# Side-chain replacements in a nanobody against a Citrobacter tail fiber assembly protein

The target, a tail fiber assembly protein from the Citrobacter freundii complex: MPAWIDKPPITHAEEVIKANNEKHGRIVEAVNLMNNNQWVGKAILGRLDVNEMKMYNVWLDYLEKLEAVDPSTASNIIFPDKPC

The starting nanobody: EVQLVESGGGVVQPGGSLRLSCAASGFTLSDYLLYWYRQAAGIERELIASILSDSSIYYVDSVKGRFTISRDNSENTMYLQMNSLRAEDTGLYYCAALREARYGLVRMYWGQGTLVTVSS

Structure prediction before any mutation:
């Protein structure tokens, strides 16, 4: 297409692909963050402090919400807010 | 709603006994690794007893022979029998339950704690 023409509207199939990629990227990011904080090992050894335990549970809840996102509803998708 | 609730804490003289309970609701304790922790004032929380997935039991050296962890699956409750209590056992006692989650992660729940005071 000539560079001066706006790109065509995204199709439903393309929106689903983008939503799937967003979902996967957010899952990978969350898992990497929790692994980098070594929260799994600390949990198993009983060494999470109260604040770490709260934050770990918040990130686990975020992951569960991410898993529940249905990419086939692409144009109506609301991803959960990332924890701070 | 997922909840762990500790009870049975109180004030006891040295050499005395207490039995702590940890009642679970919203999930089944038998599916979880089970833990007791304690925290004295100004000290980090420490693991003191656990029931592992193969039902093997672990105690830290400071409580071995004095404390007994157990579970009653029909009541969905874990217990800590504490005998020969010492002043050093004073602290806030927490139960916890842990199971495998997705992506190699674990899900862990904590109770609010029950206070044990050993003093004359």
């Amino acid at each position: 297409m000539p560079a001066w023409i706006d790109k065509p509207p995204i199709t439903h199939a393309e929106e689903v692909i983008k939503a799937n990629n967003e979902k996967h990227g957010r899952i990978v990011e969350a898992v990497n963050l929790m692994n980098n904080n070594q929260w799994v090992g600390k949990a198993i050894l009983g060494r999470l402090d109260v604040n770490e335990m709260k934050m770990y549970n918040v990130w686990l809840d975020y992951l569960e919400k991410l898993e529940a996102v249905d990419p086939s509803t692409a144009s109506n998708i609301i991803f959960p807010d990332k924890p701070c | 709603e997922v909840q762990l609730v500790e009870s049975g804490g109180g004030v006891v003289q040295p050499g005395g006994s207490l039995r702590l309970s940890c009642a679970a609701s919203g999930f089944t304790l038998s599916d979880y690794l089970l833990y007791w922790y304690r925290q004295a004032a100004g000290i980090e929380r420490e693991l003191i007893a656990s029931i592992l997935s193969d039902s093997s039991i672990y105690y830290v050296d400071s409580v071995k022979g004095r404390f007994t962890i157990s579970r009653d699956n029909s009541e969905n409750t874990m217990y800590l029998q504490m005998n020969s209590l010492r002043a050093e056992d004073t602290g806030l006692y927490y139960c916890a339950a842990l199971r495998e989650a997705r992506y190699g992660l674990v899900r862990m729940y904590w109770g609010q704690g029950t206070l044990v005071t050993v003093s004359s």

Numbering is sequential along each chain, not by an antibody scheme. The site is mostly helical, with hydrophobic target residues such as V31, M34, V40, I44 and L60 near acidic D61, E64 and E67. The nanobody meets it chiefly through its third binding loop, CDR3, joined by framework residues Y37 and W110.

Every structure and binding outcome here is computed, not measured in an experiment. Each trial makes replacements in the incumbent, the best nanobody so far, and is compared with it.

## R102->G, Y103->G and V106->T

What happens when CDR3 gains two glycines and a threonine?

Predicted binding is greatly reduced. The glycines remove binder R102's salt bridge to target E67 and binder Y103's contact with target I27, V31, L63 and E67, while threonine makes a hydrophobic position polar. No reliable complex emerges, and the blame cannot be divided among the replacements.

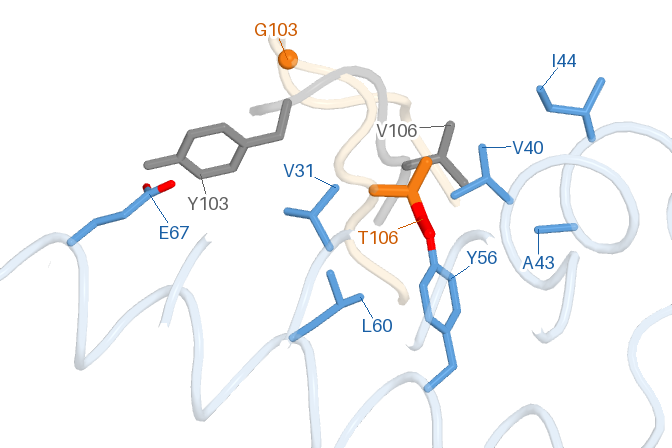
V106->T and Y103->G near target V31, V40, I44 and E67, with old side chains gray, new ones orange and target residues blue. Throughout, dashed lines are the polar contacts of just the one model drawn; the text counts only contacts that most of the models share.

## L105->I

Does it matter where the side chain at CDR3 position 105 branches?

The isoleucine version is a poorer predicted binder. Leucine rests against target M34, V40 and L60, whereas the variant cannot be placed with confidence. A branch next to the backbone may fit this patch less well.

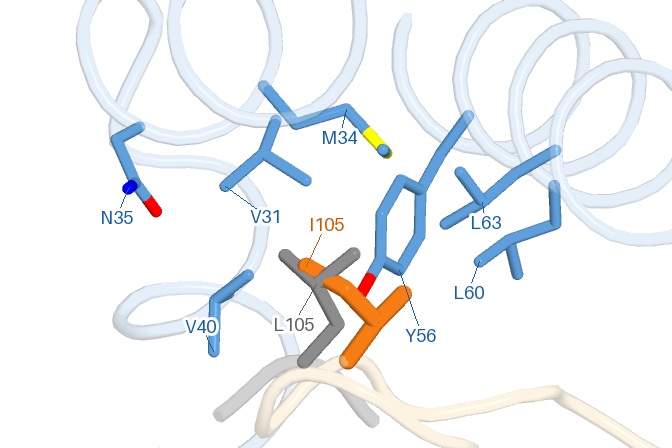
L105->I beside target M34, V40 and L60.

## A101->R

What does a long, charged side chain do at CDR3 position 101?

Predicted binding is essentially unchanged, so the starting design remains the incumbent. Alanine has no lasting contact with the target, and arginine forms a salt bridge with target E64. The cost of ordering and desolvating the arginine may cancel that attraction.

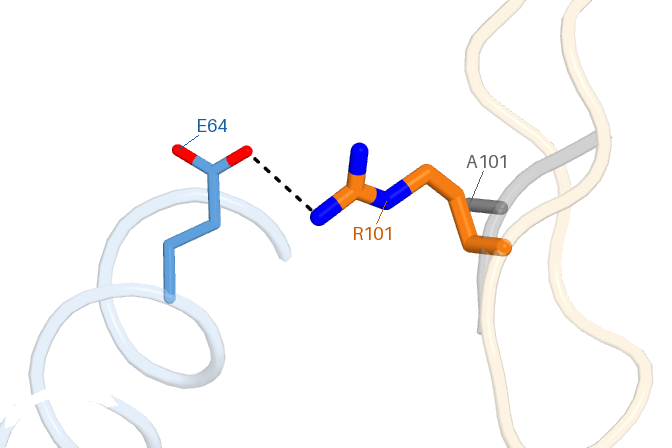
A101->R with target E64.

## Y103->F, L105->I and M108->D

How does CDR3 respond to losing a hydroxyl, moving a branch and gaining an acid?

This combination is predicted to diminish binding sharply, and it yields no dependable complex. Phenylalanine cannot make the tyrosine hydroxyl's hydrogen bonds, and aspartate puts a charge where methionine leans on target A43. L105->I is already unfavorable alone, but the shares of the other replacements are unknown.

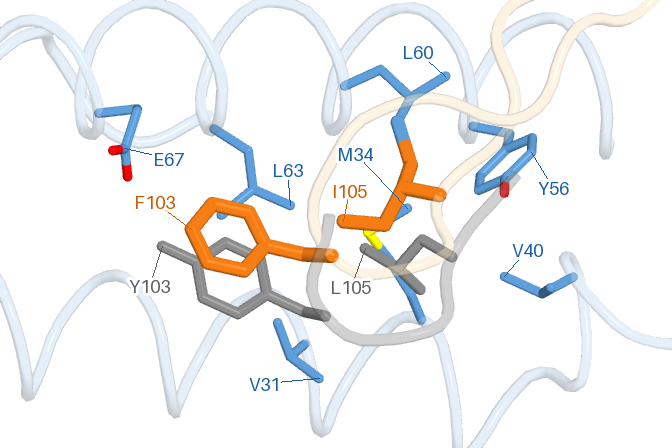
L105->I and Y103->F among target V31, M34, L60 and E67.

## L105->M

How does an unbranched side chain fare at position 105?

Methionine is predicted to boost binding, and this design becomes the incumbent. It keeps leucine's contacts with target M34, V40 and L60 and also reaches target V31, although binder M108 loses contact with target A43. A longer, more flexible chain plausibly fills this hydrophobic patch better than leucine or isoleucine.

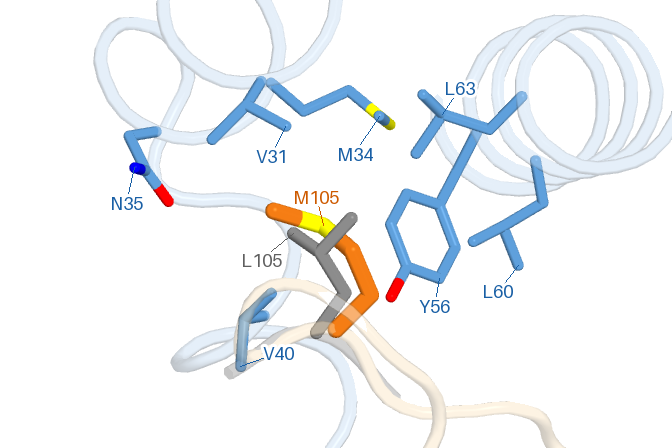
L105->M among target V31, M34, V40 and L60.

## Y103->G

What follows when glycine at position 103 is the only replacement?

The result is a far poorer predicted binder. The incumbent's tyrosine lies across target I27, V31, L63 and E67, and without it the nanobody has no well-defined placement. Losing that broad surface is the likely cause, perhaps compounded by a looser loop.

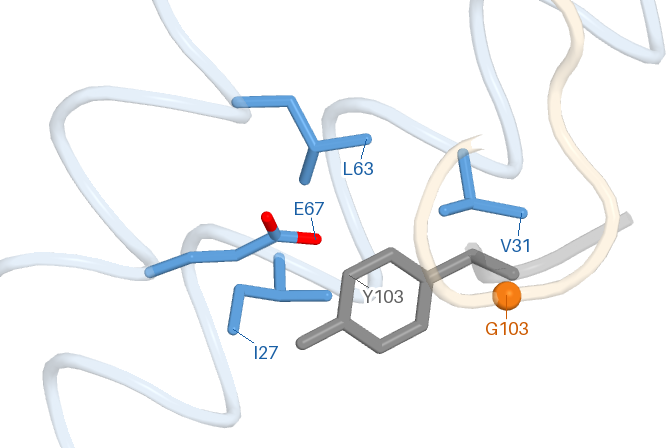
Y103->G beside target I27, V31, L63 and E67.

## R107->I

What if CDR3 position 107 becomes purely hydrophobic?

Predicted binding is steeply reduced. Arginine lies against target L60 and forms salt bridges with target D61 and E64, while isoleucine holds no stable contact. It cannot pair with the acids and may be too short to use L60.

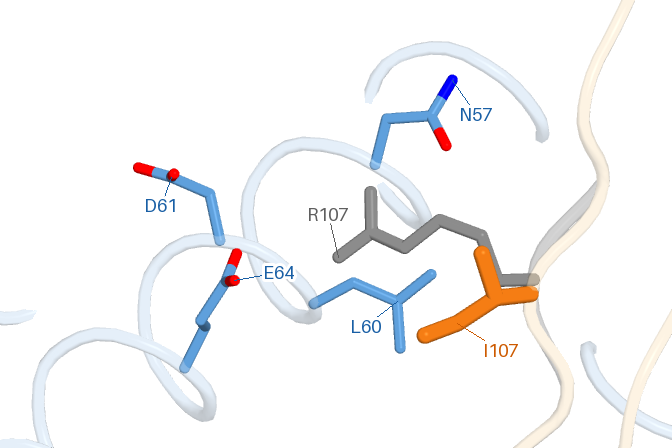
R107->I near target L60, D61 and E64.

## V106->I

What difference does an extra carbon make at CDR3 position 106?

It is predicted to diminish binding. Like valine, isoleucine touches target V40, I44 and Y56, and its backbone hydrogen-bonds to Y56. Elsewhere, binder L98 leaves target I44 and binder M108 regains target A43. The added bulk may nudge the loop, but the contacts give no clear explanation.

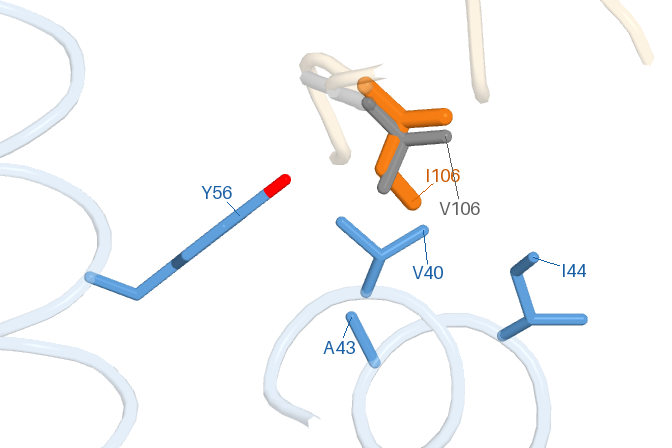
V106->I among target V40, A43, I44 and Y56.

## V106->A

How does a smaller side chain do in the same place?

Alanine makes a much poorer predicted binder, with no trustworthy bound arrangement. Its lone methyl group probably cannot cover the surface that valine occupies on target V40, I44 and Y56.

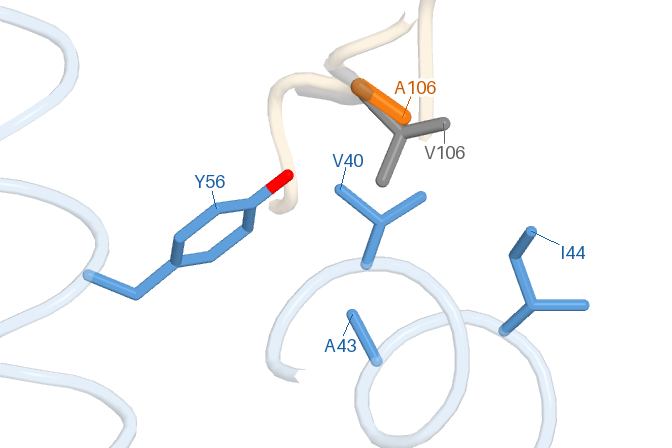
V106->A beside target V40, A43, I44 and Y56.

## V106->G

And if position 106 has no side chain?

Predicted binding is again greatly reduced, and the nanobody's placement is uncertain. Glycine, like alanine, could in principle keep the backbone hydrogen bond to target Y56, which suggests that valine's hydrophobic contact or its restraint on the backbone matters too.

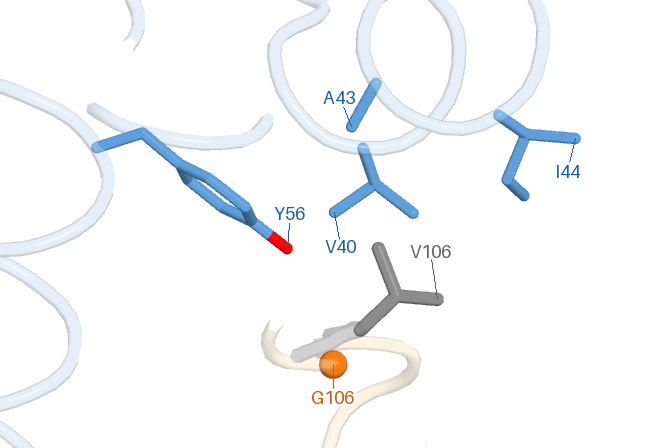
V106->G with target V40, A43, I44 and Y56.

## R102->N, G104->S and M105->L

What comes of two polar replacements in CDR3 together with a return to leucine?

Together they are predicted to diminish binding severely. Asparagine only grazes target E67, giving up arginine's salt bridge, and serine, like glycine, hardly meets target V40. Leucine loses methionine's reach to target V31, though binder M108 recovers target A43. Undoing L105->M probably explains some of the loss, but this trial does not separate the replacements.

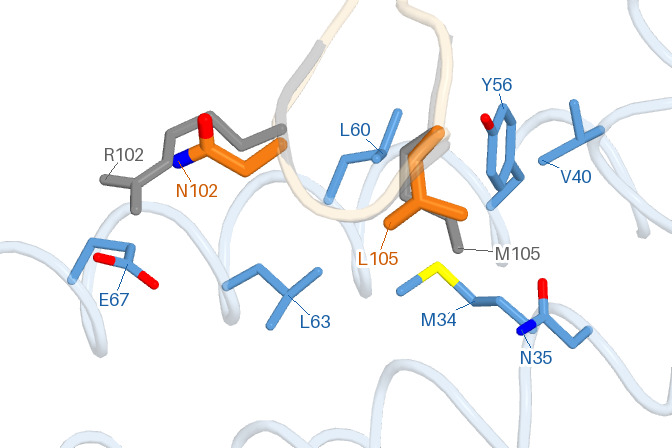
M105->L and R102->N near target M34, V40, L60 and E67.

## R107->Y

How does a polar aromatic ring compare with arginine at position 107?

The tyrosine design is a far poorer predicted binder. It contacts target L60 and E64 and hydrogen-bonds to target D61, but the salt bridges are gone. Binder L98 also loses target I44, and binder V106 loses target V40. Neutral contact seems a weak substitute for positive charge here.

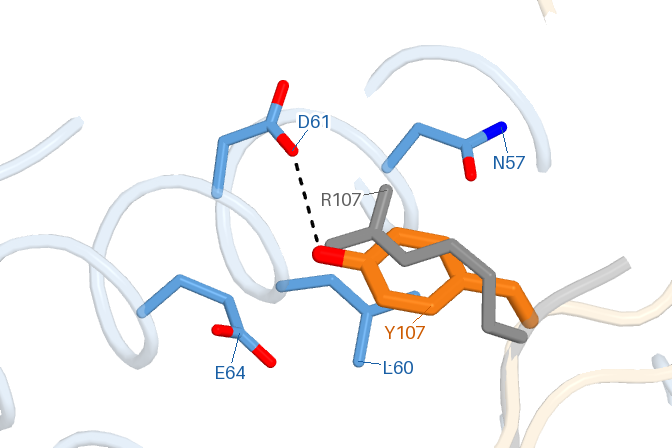
R107->Y beside target L60, D61 and E64.

## R102->G, M105->F and V106->T

What is the effect of a ring at 105, with glycine at 102 and threonine at 106?

Predicted binding is heavily reduced, and no convincing complex forms. Glycine removes the salt bridge to target E67, phenylalanine may crowd methionine's space, and threonine brings a hydroxyl to a hydrophobic contact. Any of these could contribute.

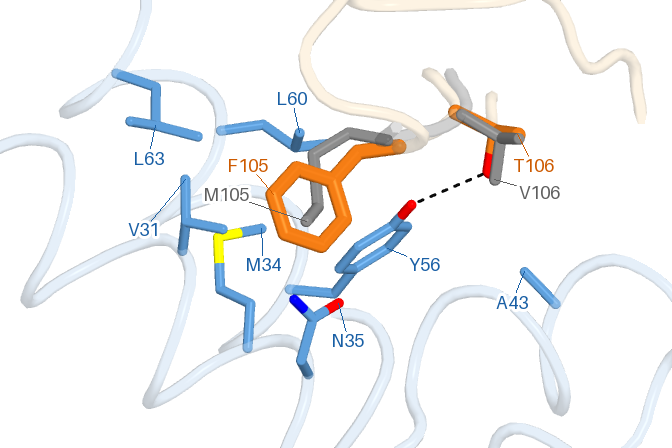
M105->F and V106->T among target V31, M34, Y56 and L60.

## L33->I, L52->S and R102->P

What happens with one replacement each in CDR1, CDR2 and CDR3?

Predicted binding is improved, and all three pass into the new incumbent. Binder position 33 gives up a faint touch on target I44, and position 52 has no sustained contact before or after. Proline sits against target E64 and E67 without arginine's salt bridge.

The surrounding interface shifts. Binder R99 gains a salt bridge to target E64, R107 a hydrogen bond to target N57, and M108 contact with target A43. Binder L98, Y103 and V106 lose target I44, V31 and V40, respectively. Proline may stiffen CDR3 in a useful shape, but no single replacement can be credited.

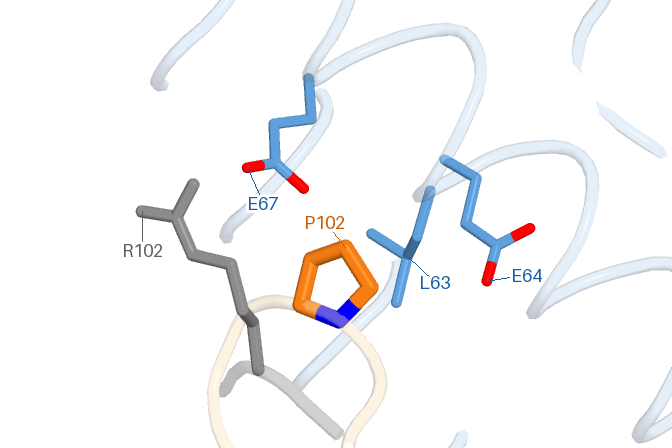
R102->P near target L63, E64 and E67.

## A101->L

What does a larger hydrophobic side chain bring to position 101?

Leucine gives a better predicted binder and is carried forward. Alanine only brushes target L60 and E64, whereas leucine settles against L60. Binder Y103 regains target V31 and a hydrogen bond to target E67, while binder P102 loses its contacts with target E64 and E67. Covering L60 may be worth more than the salt bridge arginine offers here, although that trial uses a different incumbent.

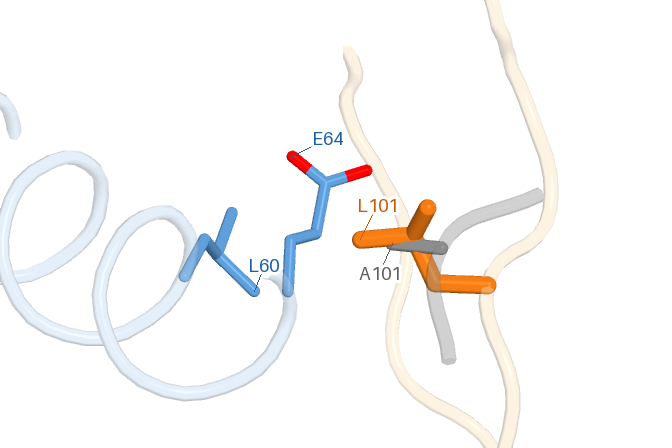
A101->L with target L60 and E64.

## Y103->L

How does an aliphatic side chain compare with the ring at position 103?

Leucine is predicted to diminish binding greatly. It keeps only target V31, losing I27, L63 and E67 along with the hydrogen bond. As the glycine result also suggests, this position appears to need tyrosine's breadth and reach.

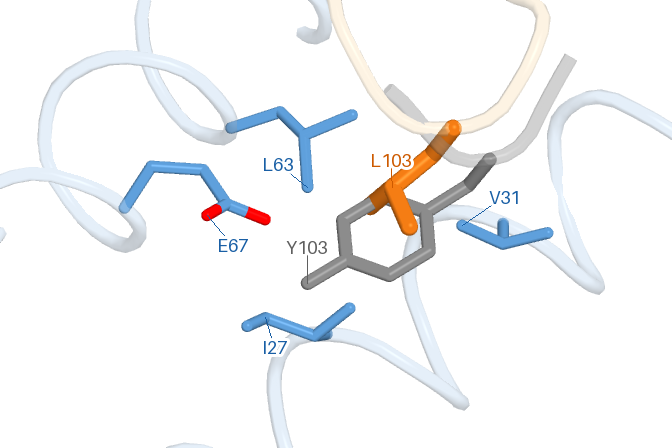
Y103->L among target I27, V31, L63 and E67.

## R107->E

What does reversing the charge at position 107 do?

Predicted binding is drastically reduced, and the incumbent stays. Glutamate keeps none of arginine's contacts with target N57, L60, D61 and E64, and binder R99 also loses its salt bridge to E64. Repulsion from the target's acids is a likely reason, in keeping with the preference for positive charge that the isoleucine and tyrosine trials imply.

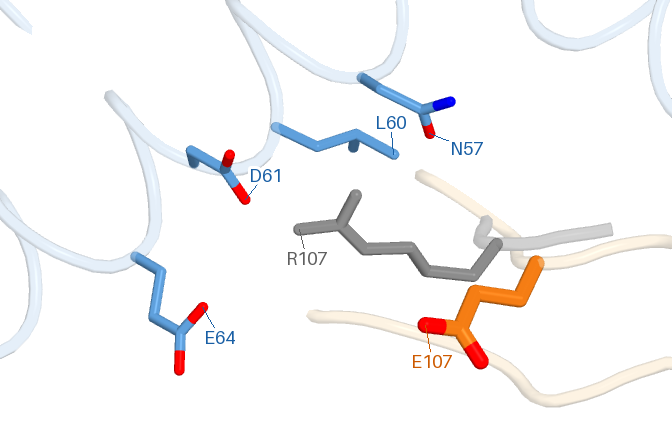
R107->E near target N57, L60, D61 and E64.

## The resulting design

The best design overall carries L33->I, L52->S, A101->L, R102->P and L105->M: EVQLVESGGGVVQPGGSLRLSCAASGFTLSDYILYWYRQAAGIERELIASISSDSSIYYVDSVKGRFTISRDNSENTMYLQMNSLRAEDTGLYYCAALRELPYGMVRMYWGQGTLVTVSS

It is a far better predicted binder than the starting nanobody, though confidence in its modelled interface is only moderate.

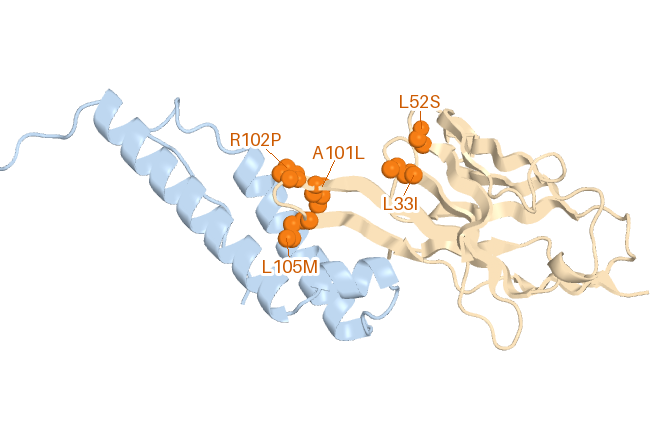
The whole final complex, with the target pale blue, the binder pale orange and side chains that differ from the start as orange spheres.

## What does this target want from a binder?

The predictions favor a CDR3 that covers the hydrophobic helical surface while pairing with the nearby acids. Binder position 103 does best with tyrosine, spanning target I27, V31, L63 and E67. Position 105 favors flexible methionine against target M34, V40 and L60. Position 106 favors valine's size beside target I44, with its backbone bonded to target Y56, and position 107 favors arginine facing target D61 and E64.

Leucine at binder position 101 adds contact with target L60. Proline at 102 is favored as part of a group with L33->I and L52->S, so a salt bridge from that position appears dispensable. Binder R99, M108 and W110 complete the modelled interface, but none is tested alone.

The predictions argue against shrinking 103, putting isoleucine at 105, making 106 larger or smaller, and placing a neutral or acidic residue at 107. They also caution that an added salt bridge does not by itself improve predicted binding.